The target is a DUF1320 domain-containing protein from a Nitrososphaeria archaeon.

Target sequence: MYGSVEEVKVRLGMDVNDPTHDRTIVSFIEEADALIDAVLEANGIRTPLEDPPGRVRKLSSTIASLLFVAWRSQRRDDVVTYLRSVREELRAFAEDLRSRAGIELTGETD

Starting binder sequence: SNKELIKILEELIDELEDMVDDLTKDYKKSGDDEGKEKFETFIDVLEILIDIFKDLLEELKKEQ

None of these binders has been made or tested, so all structures and binding effects are predictions.

## Variant 1

Tyrosine in place of Leu12, valine in place of Met19, phenylalanine in place of Asp22 and valine in place of Asp55, introduced into the starting binder (the initial reference), shift predicted binding very unfavorably. No reliable complex emerges. In the reference, Leu12 rests against target Thr62 and Ile63, and Asp22 forms a salt bridge with target Arg55. Tyrosine may crowd the first site, and phenylalanine cannot pair with the arginine.

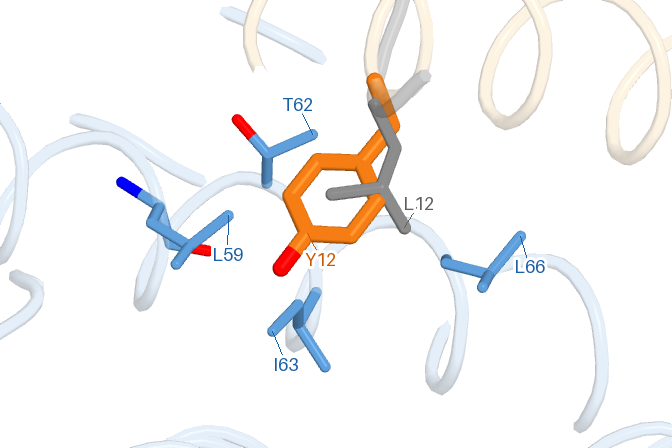
Tyrosine in place of Leu12, overlaid on the reference pose near target Thr62 and Ile63, with the old side chain gray, the new one orange and target residues blue. Dashes in these pictures mark polar contacts in a single prediction; the discussion ignores those that don't recur across predictions.

## Variant 2

With leucine in place of both Met19 and Phe42, alanine in place of Val45 and isoleucine in place of Leu56, the predicted effect on binding is strongly unfavorable. The binder has no dependable placement. On its second helix, Phe42 and Val45 normally cover target Val39, while Leu56 meets target Val79 and Tyr82. Shrinking or reshaping these side chains together may loosen the hydrophobic fit.

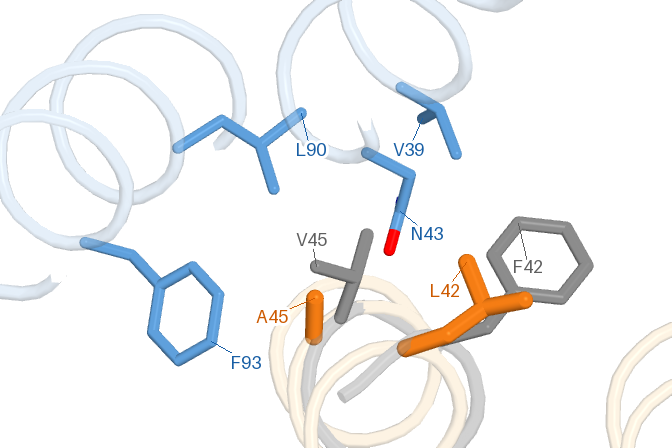
Alanine in place of Val45 and leucine in place of Phe42, overlaid on the reference pose near target Val39, Asn43, Leu90 and Phe93.

## Variant 3

This variant tries isoleucine in place of both Leu12 and Leu56, valine in place of Gly35 and alanine in place of Val45; modelled binding drops sharply. The docking is too uncertain to assign contacts. Binder Gly35 has no consistent target partner, but the other mutations alter hydrophobic contacts on both helices, so the cause is unresolved.

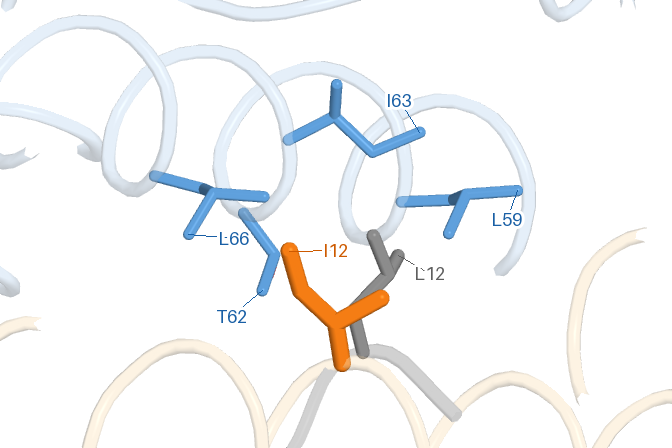
Isoleucine in place of Leu12, with target Leu59, Thr62, Ile63 and Leu66.

## Variant 4

Methionine in place of both Leu5 and Phe42, with lysine in place of both Thr41 and Asp44, strengthens predicted binding. Binder Met5 keeps leucine's contacts with target Val69, Ala70 and Arg75, though both it and binder Leu9 lose target Leu66. Binder Met42 retains the backbone hydrogen bond to target Asn43 but leaves target Val39.

Both lysines still touch target Phe93, and binder Lys41 also reaches target Asn43 and Leu97. Lysine's long carbon chain can lie on a hydrophobic surface while its charge stays in water, which may help here, although no mutation is isolated. This variant becomes the reference.

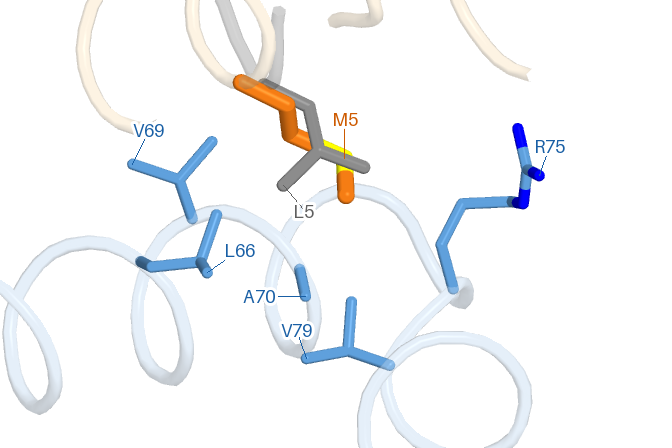
Methionine in place of Leu5, with target Leu66, Val69, Ala70 and Arg75.

## Variant 5

The mutant with leucine in place of both Ile8 and Met19 is predicted to be strongly affinity-reducing. Binder Leu8 meets the same target residues as isoleucine (Ser65, Leu66 and Val69), and binder Leu19 settles against target Arg55, which methionine only grazes. These contacts do not explain the loss.

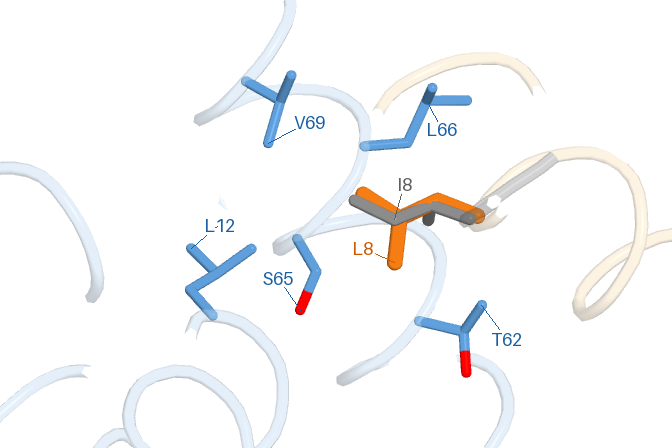
Leucine in place of Ile8, with target Ser65, Leu66 and Val69.

## Variant 6

Glutamate in place of Asp18 and alanine in place of Val45, when placed in the reference, shift predicted binding unfavorably. The longer Glu18 gains a salt bridge to target Arg55. Binder Ala45 keeps target Val39 but trades target Leu90 and Phe93 for Leu40 and Asn43, suggesting that the second helix moves. Binder Met42 loses its hydrogen bond to target Asn43, and binder Lys41 leaves target Leu97. In this background, the new contacts apparently fail to compensate.

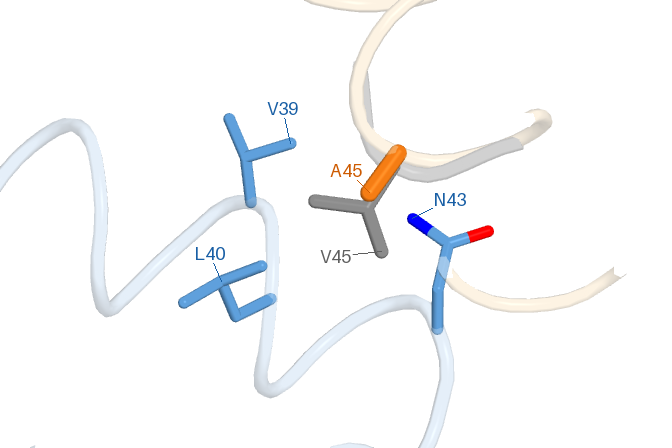
Alanine in place of Val45 near target Val39, Leu40 and Asn43, with the old binder overlaid on the new pose.

## Variant 7

For serine in place of Glu11, threonine in place of Lys41, phenylalanine in place of Met42 and isoleucine in place of Leu56, the computed effect on binding is highly unfavorable. No credible binding mode is found. Binder positions 41 and 42 revert to their starting residues, and serine cannot maintain the salt bridge from Glu11 to target Arg11. Reshaping Leu56 beside target Tyr82 may also contribute.

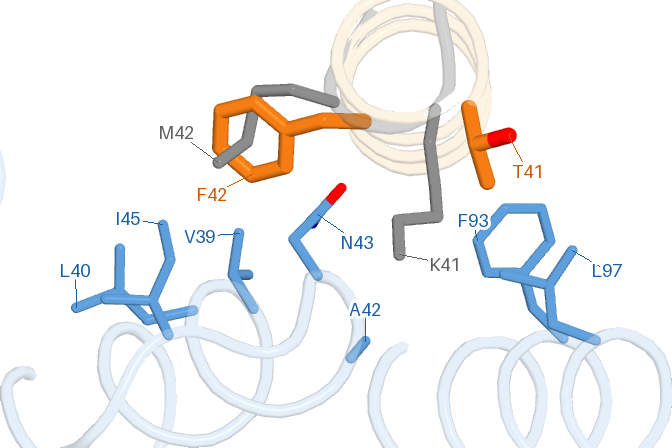
Phenylalanine in place of Met42 and threonine in place of Lys41, overlaid on the reference pose near target Asn43, Phe93 and Leu97.

## Variant 8

This variant tries isoleucine in place of both Leu12 and Leu56, leucine in place of Met42 and glutamine in place of Ile48; modelled binding falls steeply. The complex is poorly defined. In the reference, Ile48 lies against target Glu89, Leu90 and Phe93, a largely hydrophobic surface that probably suits a polar amide less well.

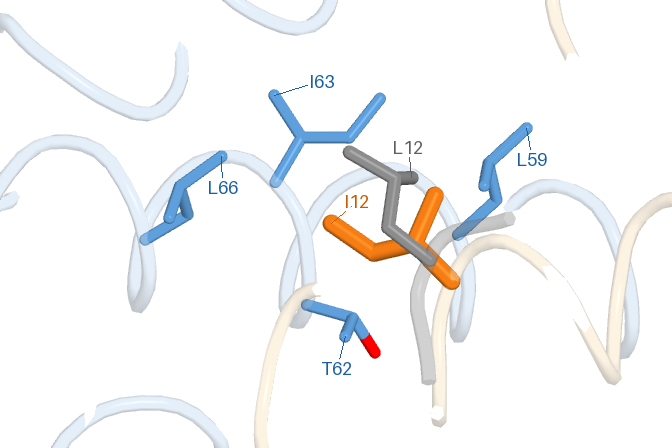
Isoleucine in place of Leu12, with target Leu59, Thr62, Ile63 and Leu66.

## Variant 9

Isoleucine in place of Leu12, with glutamate in place of Asp55, strengthens predicted binding. Binder Ile12 keeps target Thr62 and Ile63 and adds Leu66, while binder Glu55 lies against target Tyr82, which the shorter aspartate hardly reaches. Binder Glu15 exchanges its salt bridge to target Arg11 for bridges to target Arg55 and Lys58, and loses its hydrogen bond to target Thr62.

Fuller packing at either mutated site could explain the gain. It also suggests that the losses in variants 3 and 8 involve mutations other than Ile12. This variant becomes the reference.

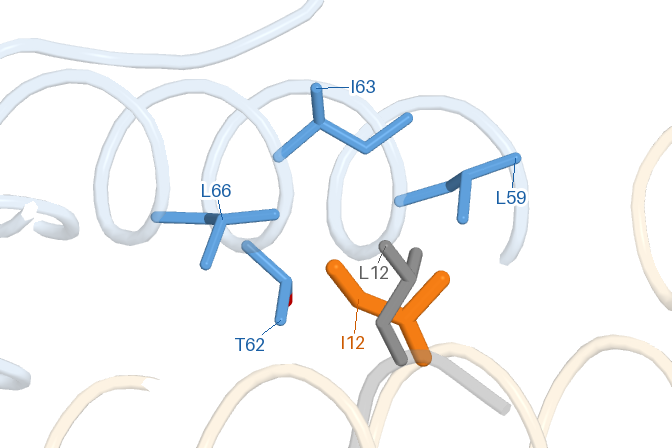
Isoleucine in place of Leu12, with target Thr62, Ile63 and Leu66.

## Variant 10

The mutant with leucine in place of Ile8, threonine in place of Ser30 and isoleucine in place of both Gly35 and Leu56 is predicted to be severely affinity-reducing. Its position on the target is uncertain. Binder Ser30 and Gly35 make no lasting target contact, whereas Ile8 and Leu56 both sit in the interface. Each of the latter two mutations recurs in other large losses, hinting that side-chain branching matters there.

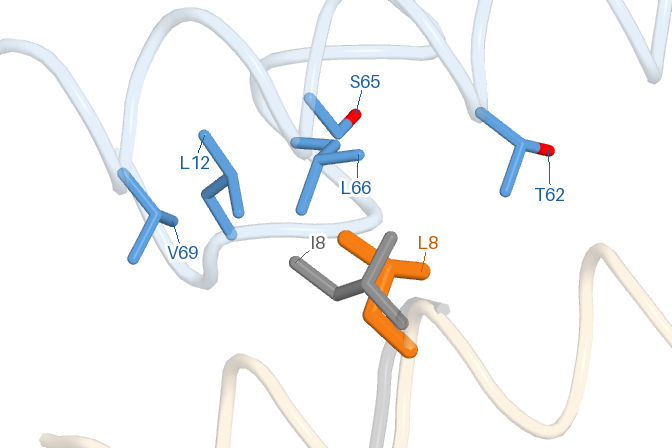
Leucine in place of Ile8, overlaid on the reference pose near target Thr62, Ser65, Leu66 and Val69.

## Variant 11

Arginine in place of Leu46, asparagine in place of Ile52, tyrosine in place of Phe53 and phenylalanine in place of Leu60 shift predicted binding very unfavorably. No trustworthy arrangement results. In the reference, Ile52 covers target Tyr82, Ser85, Val86 and Glu89, Phe53 meets target Leu83, and Leu46 brushes target Val39. Burying polar or charged groups along this mostly hydrophobic face is probably costly.

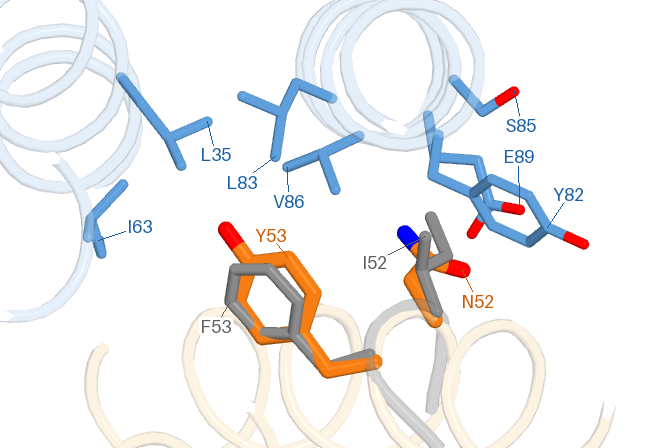
Asparagine in place of Ile52 and tyrosine in place of Phe53, overlaid on the reference pose near target Tyr82, Leu83 and Val86.

## Variant 12

With aspartate in place of Glu4, leucine in place of Ile8, arginine in place of Lys38 and glutamate in place of Leu56, the predicted effect on binding is strongly unfavorable. The new contacts cannot be established. Aspartate may be too short to keep the salt bridge from Glu4 to target Arg72, and binder Glu56 puts a charge where leucine meets target Val79 and Tyr82.

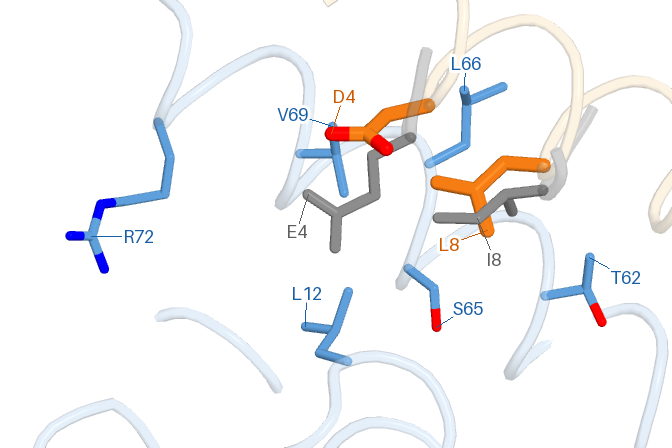
Leucine in place of Ile8 and aspartate in place of Glu4, with target Leu66, Val69 and Arg72.

## Variant 13

This variant tries tyrosine in place of Val45 and histidine in place of Ile48; modelled binding drops sharply. Binder Tyr45 hydrogen-bonds to the backbone of target Ala42 and reaches target Ala94 and Leu97, but leaves target Val39 and Leu90. Binder His48 keeps target Leu90 and Phe93. Farther along, binder Leu49 loses target Val86 and binder Leu56 loses target Val79, so the bulky rings may lever the helix out of its fit.

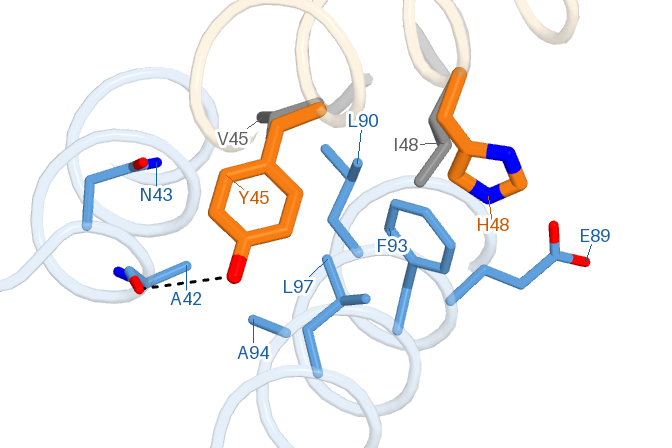
Tyrosine in place of Val45 and histidine in place of Ile48, with target Ala42, Asn43, Leu90 and Phe93.

## Variant 14

Glutamate in place of Asp18, with glutamine in place of Glu63, greatly weakens predicted binding. No convincing complex forms. Binder Asp18 only skims target Arg55, but binder Glu63 has a salt bridge to target Arg75 that neutral glutamine cannot make. That loss may contribute, although neither mutation is tested alone.

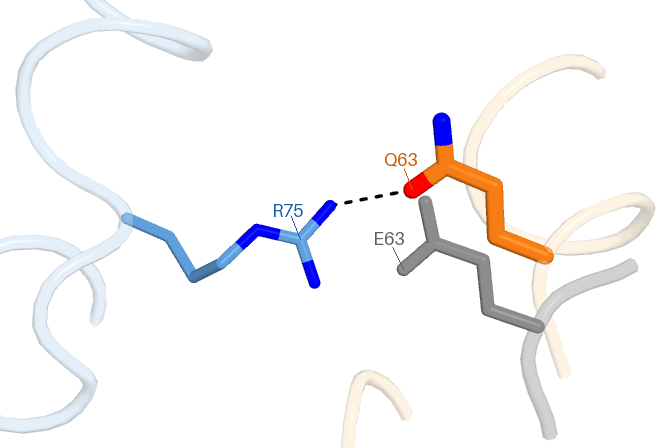
Glutamine in place of Glu63, with target Arg75.

## Variant 15

The mutant with glutamine in place of Met5, serine in place of Lys41, tryptophan in place of Val45 and aspartate in place of Glu55 is predicted to be strongly affinity-reducing. Its pose is unreliable. Glutamine brings polarity to target Leu66, Val69 and Ala70, and serine probably cannot reach target Leu97. Tryptophan, like tyrosine earlier, may be too large for valine's site beside target Val39.

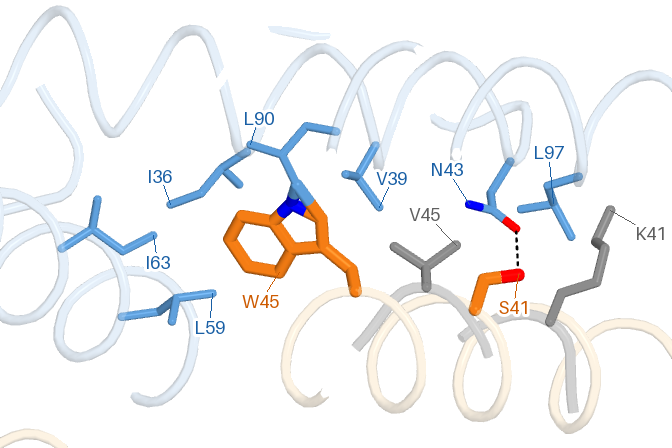
Tryptophan in place of Val45 and serine in place of Lys41, with target Val39, Asn43, Leu90 and Leu97.

## Variant 16

Glutamate in place of Asp18, alanine in place of Val45, phenylalanine in place of Leu46 and methionine in place of Glu55 shift predicted binding favorably. As in variant 6, binder Glu18 pairs with target Arg55, and binder Ala45 sits against target Val39, Leu40 and Asn43, away from Leu90 and Phe93. Binder Phe46 now packs against target Leu40, while Met55 has little contact with target Tyr82. Binder Leu9 regains target Leu66, and Glu15 returns to target Arg11.

Because Glu18 and Ala45 lower predicted binding in variant 6, their value appears to depend on context. The phenylalanine may supply packing that the repositioned helix needs, but binder positions 12 and 55 also differ between these variants. This variant becomes the reference.

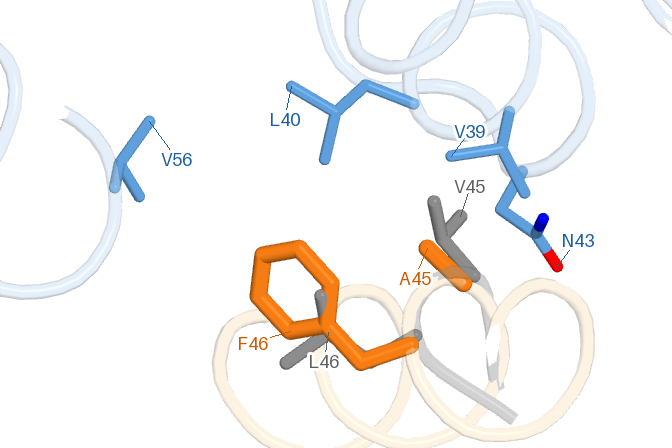
Alanine in place of Val45 and phenylalanine in place of Leu46 near target Val39, Leu40 and Asn43, with the old binder overlaid on the new pose.

## Variant 17

For asparagine in place of Met42 and phenylalanine in place of Ile48, the computed effect on binding is highly unfavorable. Binder Asn42 still touches target Ile45, but offers it a polar amide. Binder Phe48 keeps target Val39 and adds Leu90, while binder Met19 loses target Leu59 and binder Leu56 loses target Val79 and Leu83. The larger ring may gain local contact at the expense of the overall fit.

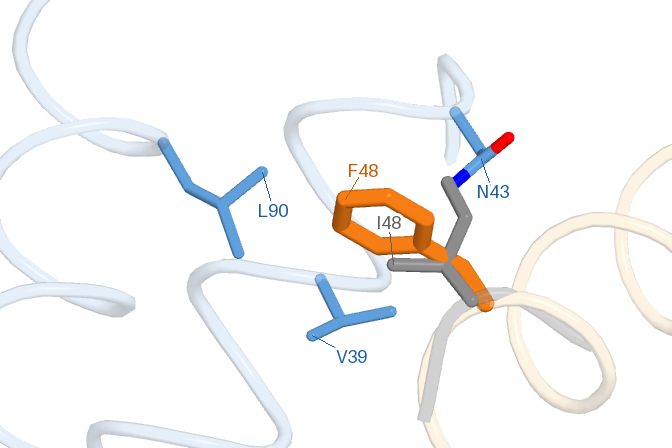
Phenylalanine in place of Ile48, with target Val39, Asn43 and Leu90.

## Final design and target preferences

Variant 16 is the best design overall. It accumulates the mutations of variants 4, 9 and 16, and is predicted to bind far better than the starting binder, with a confidently modelled interface.

Final binder sequence: SNKEMIKILEEIIDELEEMVDDLTKDYKKSGDDEGKEKFEKMIKAFEILIDIFKMLLEELKKEQ

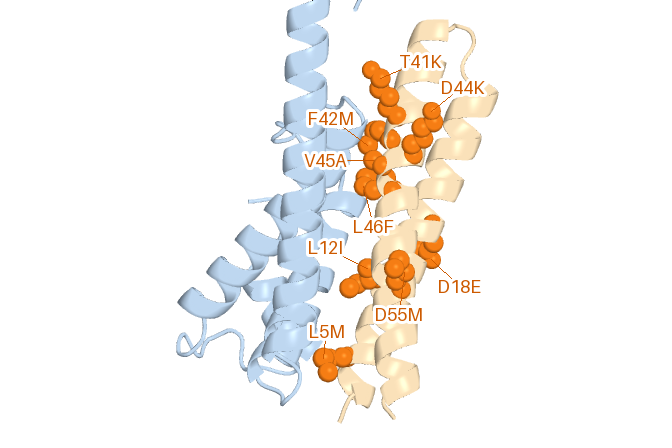
The final complex, with the target pale blue, the binder pale orange and side chains that differ from the start as orange spheres.

The predictions favor two helices with closely fitted hydrophobic faces. On the first, binder Met5, Ile8, Leu9, Ile12, Leu16 and Met19 cover the target helix from Val56 to Ala70. Acidic side chains border this strip: binder Glu4 pairs with target Arg72, Glu11 and Glu15 with target Arg11, and Glu18 and Asp22 with target Arg55.

On the second helix, the predictions favor a small residue at position 45 together with phenylalanine at 46, facing target Val39, Leu40 and Asn43. Binder Lys41 and Met42 lay long side chains against target Ile45. Binder Ile48, Leu49, Ile52, Phe53 and Leu56 extend the hydrophobic contact across target Leu35, Val39, Val79, Tyr82, Leu83 and Val86.

The predictions disfavor large rings at binder positions 45 and 48, polar groups on the hydrophobic faces, and removal of the acids that pair with target arginines. Every variant with leucine at position 8 or isoleucine at 56 also shows a large predicted loss. All these preferences are inferred from combined mutations, so they are most dependable in the context of the final sequence.